Shaping a nanobody against a KSB1 virulence factor domain

A tyrosine on a helix, with two strand tryptophans nearby, marks this site on a virulence factor domain-containing protein from a candidate division KSB1 bacterium. All structures and outcomes here come from a structure prediction model, and real binding may differ.

Target sequence: MAFYQILFWQDIPSQVKAWDDFDEVKIEMPPRFTGRIDQEAQAQGLVETDDYLQQWRWSEIMEREGAPEEVASAIRKELEASAGD

Starting nanobody: QVQLQESGGGLVQAGDSLRLSCTTSGSLSNIPFVGWFRQAPGEEREFGASIFRSGIIGYADSVKGRFTISRDNAKNTVYLQMNSLKAEDTAVYYCAAVRLDTDGPPAVYLYWGQGTQVTVSS

Structure prediction before any mutation:
């Protein structure tokens, strides 16, 4: 059993963090997700730091069966599939 | 913690150029966003230019075509090349960086440098 959270900018995932009592694992989404975040921030005119900063958010803490590394990898894969790329 | 140090400000004549530097204490390649902002006396701080980790760049309309932002990840430095300076560009120039702390409880921080004065006389 591991806990996990997803780091979003608006609705675009950037990172998955998973942990238990013993280990913590963080994995980044593929680089195309960072590119999408940056493109959208620029397109929306959120170049002022406060507005851009306010868009970063963590999901609720969730749980999934497995070790932290397995859980983080599974969540990343599901997020990649949801993005359609 | 991110420490930011600006340099390169000074007194110049209208039409001159200056290059500002912003050196970060951490690896610049891991910083999602660095921006240059400026504040003239009695005015609010305003956006000037930005560079994202992905390389996407933005400028305020008032400086577009005259200012160029760039970075050197090996030197952990972001530059602002300011050409064709005008009296209206007189301000304290600040760099700012976002840090995402994901090692403990999730946290997003904004860090500012101390600022460097740019004075453009006509």
């Amino acid at each position: 059993m591991a806990f996990y959270q997803i780091l979003f900018w608006q609705d675009i995932p950037s990172q998955v963090k998973a942990w238990d009592d013993f280990d913590e694992v963080k994995i980044e989404m593929p680089p195309r997700f960072t590119g999408r975040i940056d493109q959208e921030a620029q397109a929306q005119g959120l170049v002022e730091t406060d507005d851009y900063l306010q868009q970063w958010r963590w999901s609720e803490i969730m749980e999934r069966e497995g070790a932290p590394e397995e859980v983080a990898s599974a969540i990343r894969k599901e997020l990649e599939a949801s993005a359609g790329d | 913690q991110v420490q930011l140090q600006e340099s390169g400000g000074g007194l110049v004549q209208a039409g001159d150029s200056l290059r500002l530097s912003c050196t970060t204490s951490g690896s610049l390649s891991n910083i999602p966003f660095v921006g240059w902002f400026r504040q003239a006396p009695g005015e609010e701080r305003e956006f000037g230019a930005s560079i994202f980790r992905s390389g996407i760049i933005g400028y305020a309309d008032s400086v577009k075509g005259r200012f160029t932002i760039s970075r050197d990840n090996a030197k952990n430095t972001v530059y602002l090349q300011m050409n064709s300076l005008k009296a209206e560009d007189t301000a304290v120039y600040y760099c700012a960086a976002v840090r995402l702390d994901t090692d403990g409880p999730p946290a997003v921080y904004l860090y500012w440098g101390q600022g460097t004065q740019v004075t453009v006389s006509s």

Both chains are numbered sequentially, without an antibody numbering scheme. Mutations are always in the binder. Each mutant is built on and compared with the baseline, the best design so far.

What follows from P105->W and L110->Y in CDR3? P105 has no steady contact, while L110 rests on target T49. The ranking is essentially unchanged, and the baseline stays. The tryptophan only grazes target W58 and the tyrosine lies against target L53, so the added bulk seems to trade one contact for another.

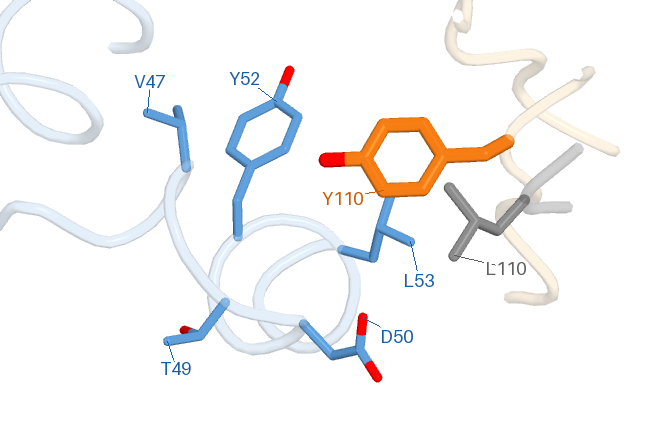
L110->Y near target T49, Y52 and L53, with the old side chain gray, the new one orange and target residues blue. In every panel, a dashed line is a polar contact in that particular model; some don't hold up in repeat predictions, and the text doesn't count them.

How do F52->H and G58->H in CDR2 fare? F52 sits against target D38, A41 and Y52, and G58 brushes target Q42. This mutant ranks far worse. The model cannot place it reliably, perhaps because histidine is too polar for the first position or too large for the second.

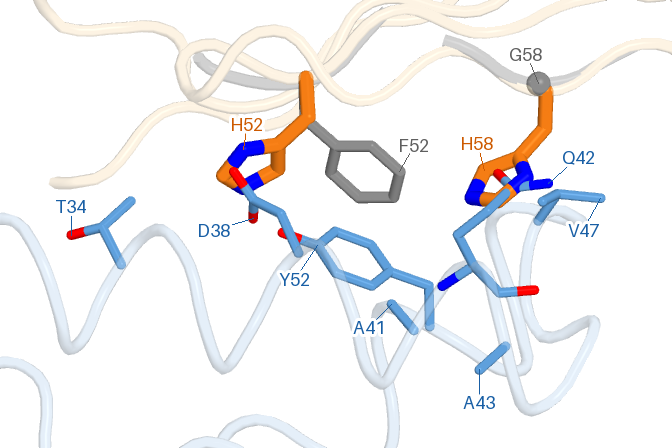
F52->H and G58->H laid onto the baseline pose, near target D38, A41, Q42 and Y52.

What about G104->S with A107->G in CDR3? The G104 backbone hydrogen-bonds to target K17, and A107 skims target W58. Predicted affinity increases, and both mutations enter the baseline. Neither new residue holds a steady contact, while binder R53 gains target T34 and binder V108 loses target L53. These contacts do not explain the gain.

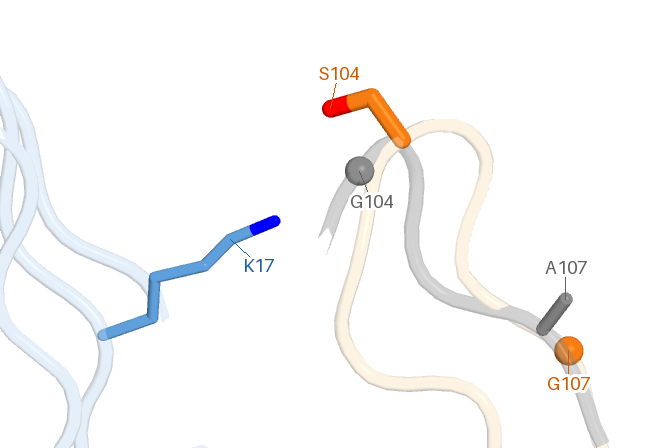
G104->S and A107->G with target K17.

What happens with P32->N in CDR1 and F52->L? P32 lightly touches target D38, Y52 and W56, while F52 now lies against target D38, A41, V47 and Y52. Computed binding goes down. The asparagine remains marginal, the leucine keeps only D38, and binder V98 loses target Y52. Leucine may be too small to replace the ring, although the asparagine could share the blame.

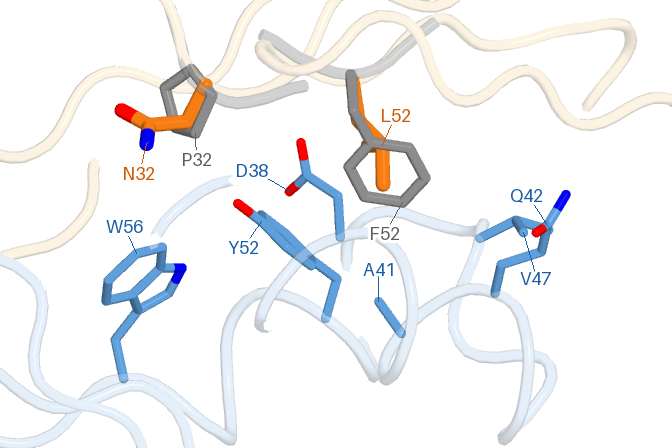
F52->L and P32->N near target D38, A41, V47, Y52 and W56.

How does the binder take F33->Y in CDR1 and L100->Y in CDR3? F33 contacts target V47 and Y52, and L100 leans on target W56. Predicted binding is weaker. Tyrosine 33 adds a hydrogen bond to the V47 backbone, but tyrosine 100 swaps W56 for target L7, and binder D103 loses its salt bridge to target K26. A shifted CDR3 may cost more than the new bond returns.

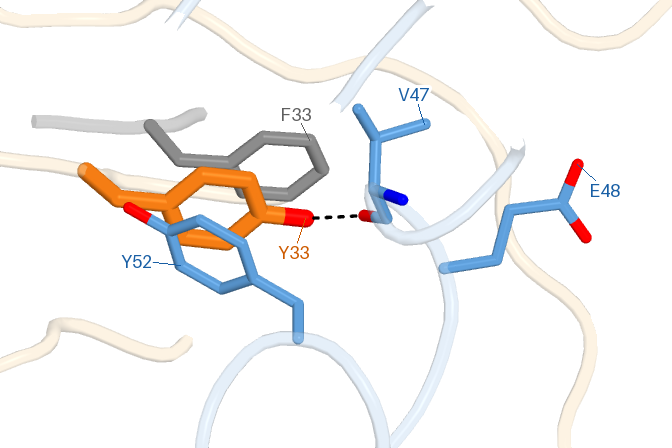
F33->Y with target V47, E48 and Y52.

What do G58->W and L100->M do? The glycine just reaches target Q42, and the leucine covers target W56. The mutant ranks much worse, and no dependable complex emerges. Crowding by a tryptophan where there was no side chain is plausible, but the methionine is not tested alone.

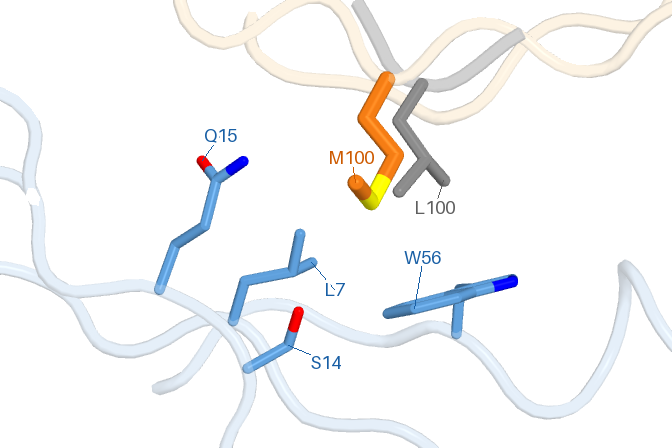
L100->M near target L7, S14, Q15 and W56.

And F52->Y with G58->H? F52 nestles among target D38, A41, V47 and Y52, while G58 grazes target Q42. Predicted affinity decreases sharply, again without a trustworthy pose. The added hydroxyl may not fit, but every mutant with a ring at binder position 58 has lost its pose, so the histidine is equally suspect.

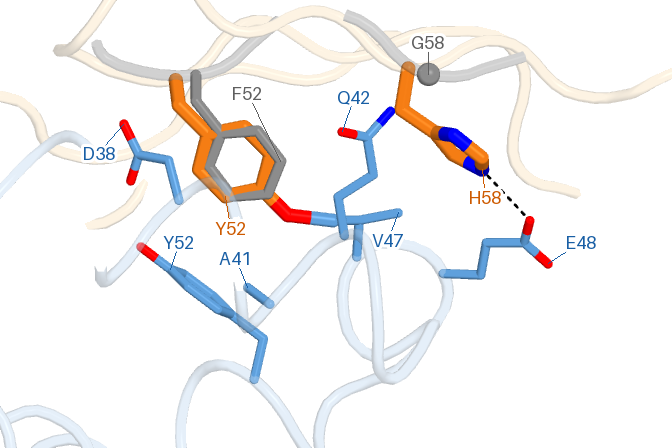
F52->Y and G58->H near target D38, A41, Q42, V47 and Y52.

What comes of R53->L in CDR2 with L100->F? R53 forms a salt bridge with target E28 and touches target T34, while L100 meets target W56. Computed binding goes far down, and the binder's placement is uncertain. Leucine cannot pair with a carboxylate, which offers one explanation, and a poorly fitting ring at position 100 offers another.

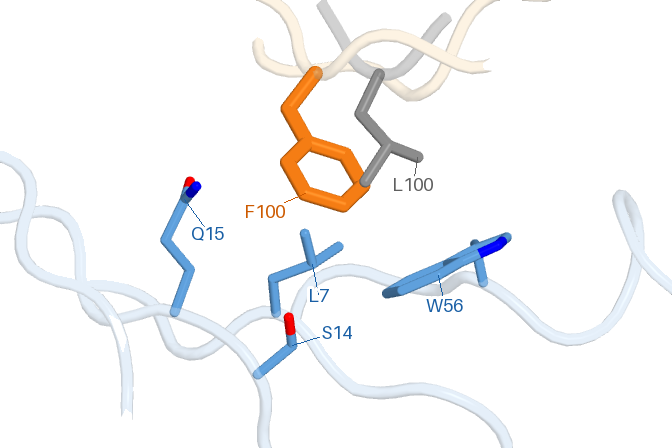
L100->F near target L7, S14, Q15 and W56.

Where do G58->S and the CDR3 mutation P106->R lead? G58 hardly touches target Q42, and P106 rests on target W58. The modelled interface improves, and the baseline takes both. The serine hydrogen-bonds to Q42, as does the backbone of binder I57. The arginine lies along target L53 and W56 and hydrogen-bonds to the backbone of target Q54 and W56. Small size probably suits the serine's position and long reach the arginine's, though their contributions cannot be separated.

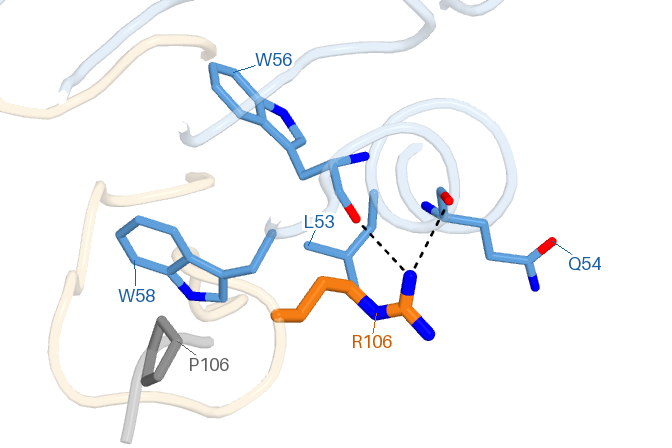
P106->R with target L53, Q54, W56 and W58, the old binder laid onto the new pose.

What does S54->R do alone in CDR2? S54 hydrogen-bonds to target D38 through both backbone and side chain. The mutant ranks worse. Arginine spreads over target P31, T34, G35 and D38 but keeps only the backbone bond, and binder R53 loses T34. A well-placed hydroxyl apparently serves this aspartate better than an opposite charge.

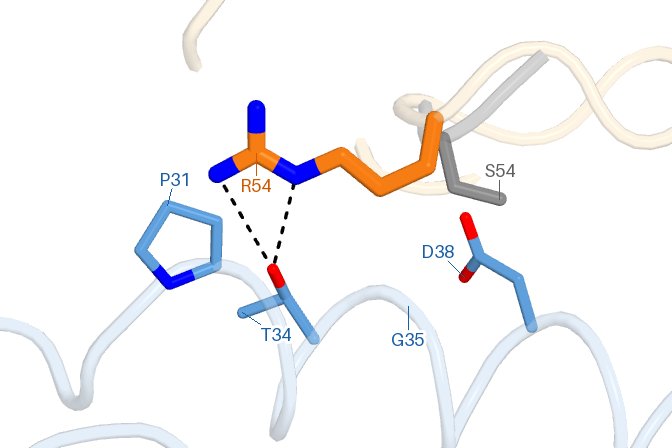
S54->R with target P31, T34, G35 and D38.

How about V108->S in CDR3? In this baseline V108 touches target L53 and W56. Predicted affinity decreases. Serine retains only W56, suggesting that this greasy patch favors a nonpolar partner.

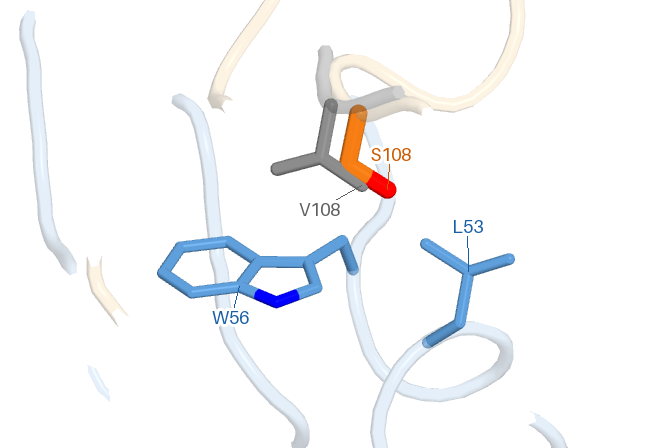
V108->S with target L53 and W56.

What is the effect of F33->I with S58->G? F33 spans target V47, T49 and Y52, and S58 hydrogen-bonds to target Q42. Predicted binding is much weaker. Isoleucine keeps T49 and Y52, glycine gives up the hydrogen bond, and binder P32 loses target W56. Either isoleucine's branching near the backbone or the missing serine could be responsible.

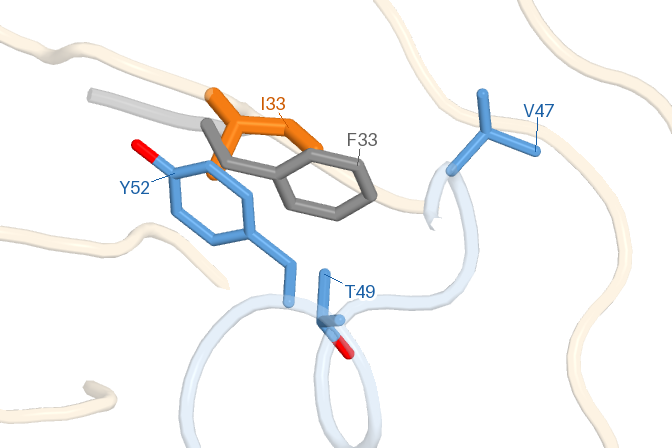
F33->I with target V47, T49 and Y52.

How do I56->V in CDR2 and V98->T in CDR3 play out? I56 lies along target D38, Q39 and Q42, and V98 against target Y52 and L53. The modelled interface deteriorates badly. The shorter valine misses Q39, the more polar threonine only skims its partners, and binder P32, F37 and F52 also lose contacts. Together, these modest changes seem to loosen the packing widely.

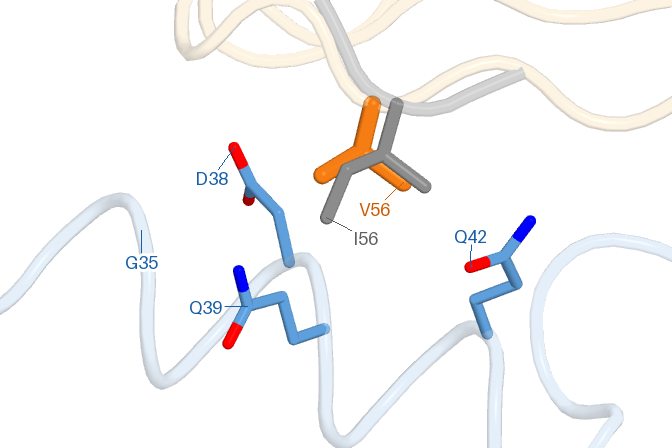
I56->V with target G35, D38, Q39 and Q42.

What does F52->P do by itself? F52 presses against target D38, A41 and Y52. Computed binding goes down steeply, leaving no reliable pose. This isolated change shows that the position matters, probably because proline both removes the aromatic ring and constrains the CDR2 backbone.

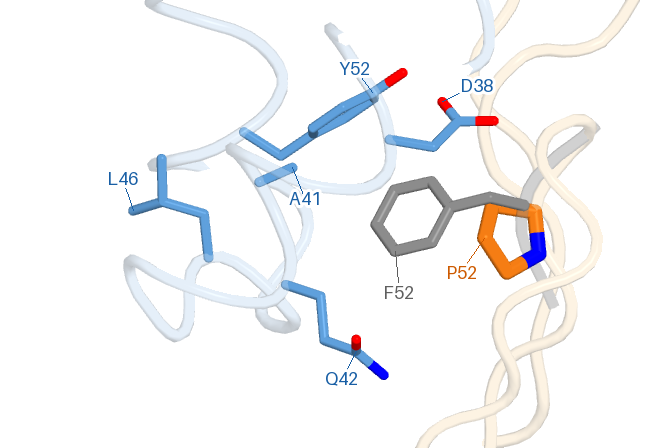
F52->P laid onto the baseline pose, near target D38, A41 and Y52.

What results from P32->W with G107->M? P32 sits on target W56, while G107 brushes target L7 and W58. The pair ranks far worse. The tryptophan adds target T34 and a hydrogen bond to target D38, and the methionine lies against target L7, R57 and W58. Yet binder F33, F37 and F52 lose target Y52, T49 and A41 respectively, so the bulk may pry the central contacts apart.

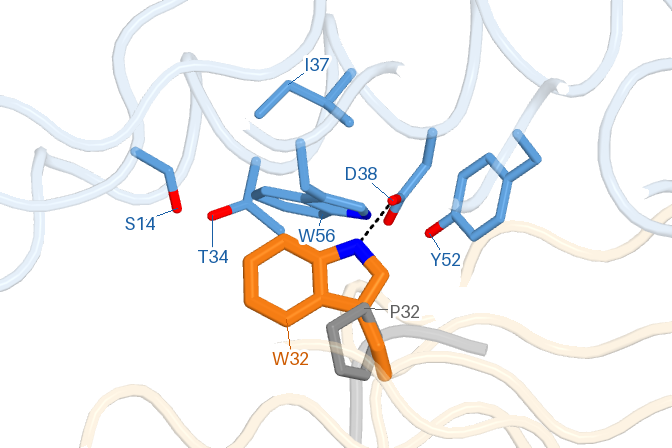
P32->W near target T34, D38, Y52 and W56.

How do F52->G and S54->T affect CDR2? F52 contacts target D38, A41 and Y52, and S54 hydrogen-bonds to that same D38. Predicted affinity decreases greatly, and the model finds no convincing placement. A cavity left by the ring is a likely cause, with threonine's part unknown.

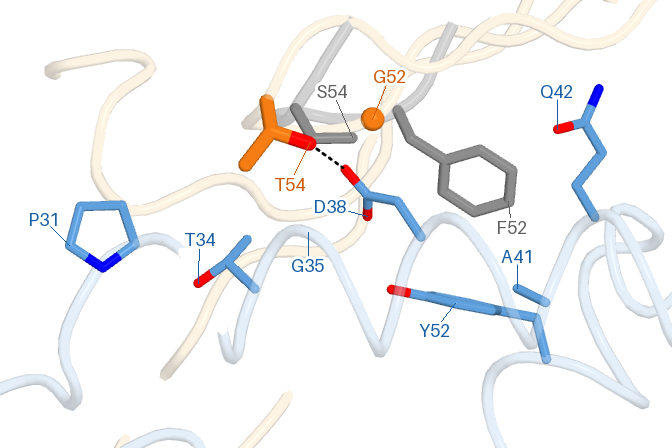
S54->T and F52->G near target T34, D38, A41 and Y52.

What does F33->L do on its own? F33 reaches target V47, T49 and Y52. Predicted binding is stronger, and this mutant becomes the baseline. Leucine keeps T49 and Y52, binder P32 gains Y52, binder V98 gains T49, and binder S50 hydrogen-bonds to the V47 backbone. Leucine may let its neighbors settle closer, though isoleucine made the same contacts in a mutant that fared badly. Binder S58 loses its bond to target Q42, so that bond appears dispensable.

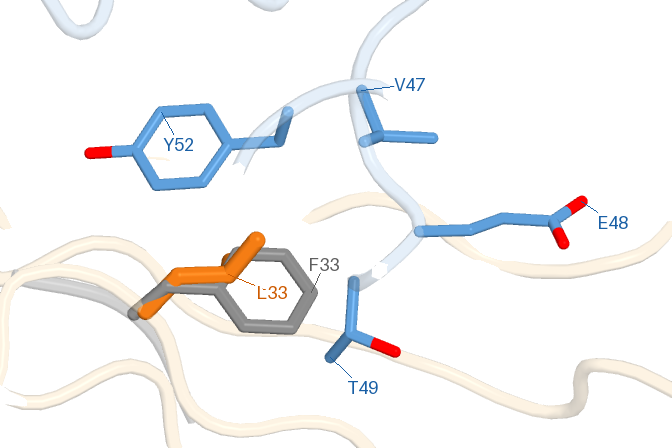
F33->L with target V47, E48, T49 and Y52.

The best design carries F33->L, G58->S, G104->S, P106->R and A107->G. It ranks far better than the start, and its interface is confidently predicted.

Final nanobody: QVQLQESGGGLVQAGDSLRLSCTTSGSLSNIPLVGWFRQAPGEEREFGASIFRSGIISYADSVKGRFTISRDNAKNTVYLQMNSLKAEDTAVYYCAAVRLDTDSPRGVYLYWGQGTQVTVSS

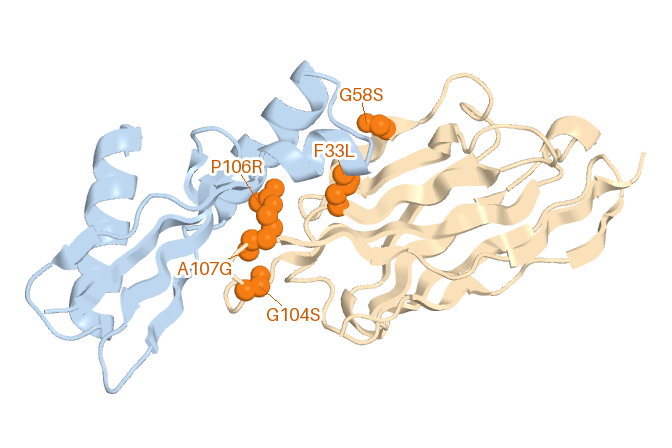
The final complex, with the target pale blue, the binder pale orange and side chains that differ from the start as orange spheres.

The predictions favor close nonpolar packing around target T49, Y52, L53 and W56, supplied by binder P32, L33, V98, L100 and V108. They favor phenylalanine at binder position 52, serine at 54 for target D38, and isoleucine at 56 along the same helix. Binder R53 and D103 provide salt bridges to target E28 and K26, while R106 reaches the target backbone. Small residues appear to suit binder positions 58 and 107.

The predictions disfavor proline at binder position 52, arginine at 54 and serine at 108. On the less direct evidence of paired mutations, they also argue against other replacements at 52, rings at 58, and extra bulk at 32, 100 or 107. New contacts do not appear to pay when they displace the central packing.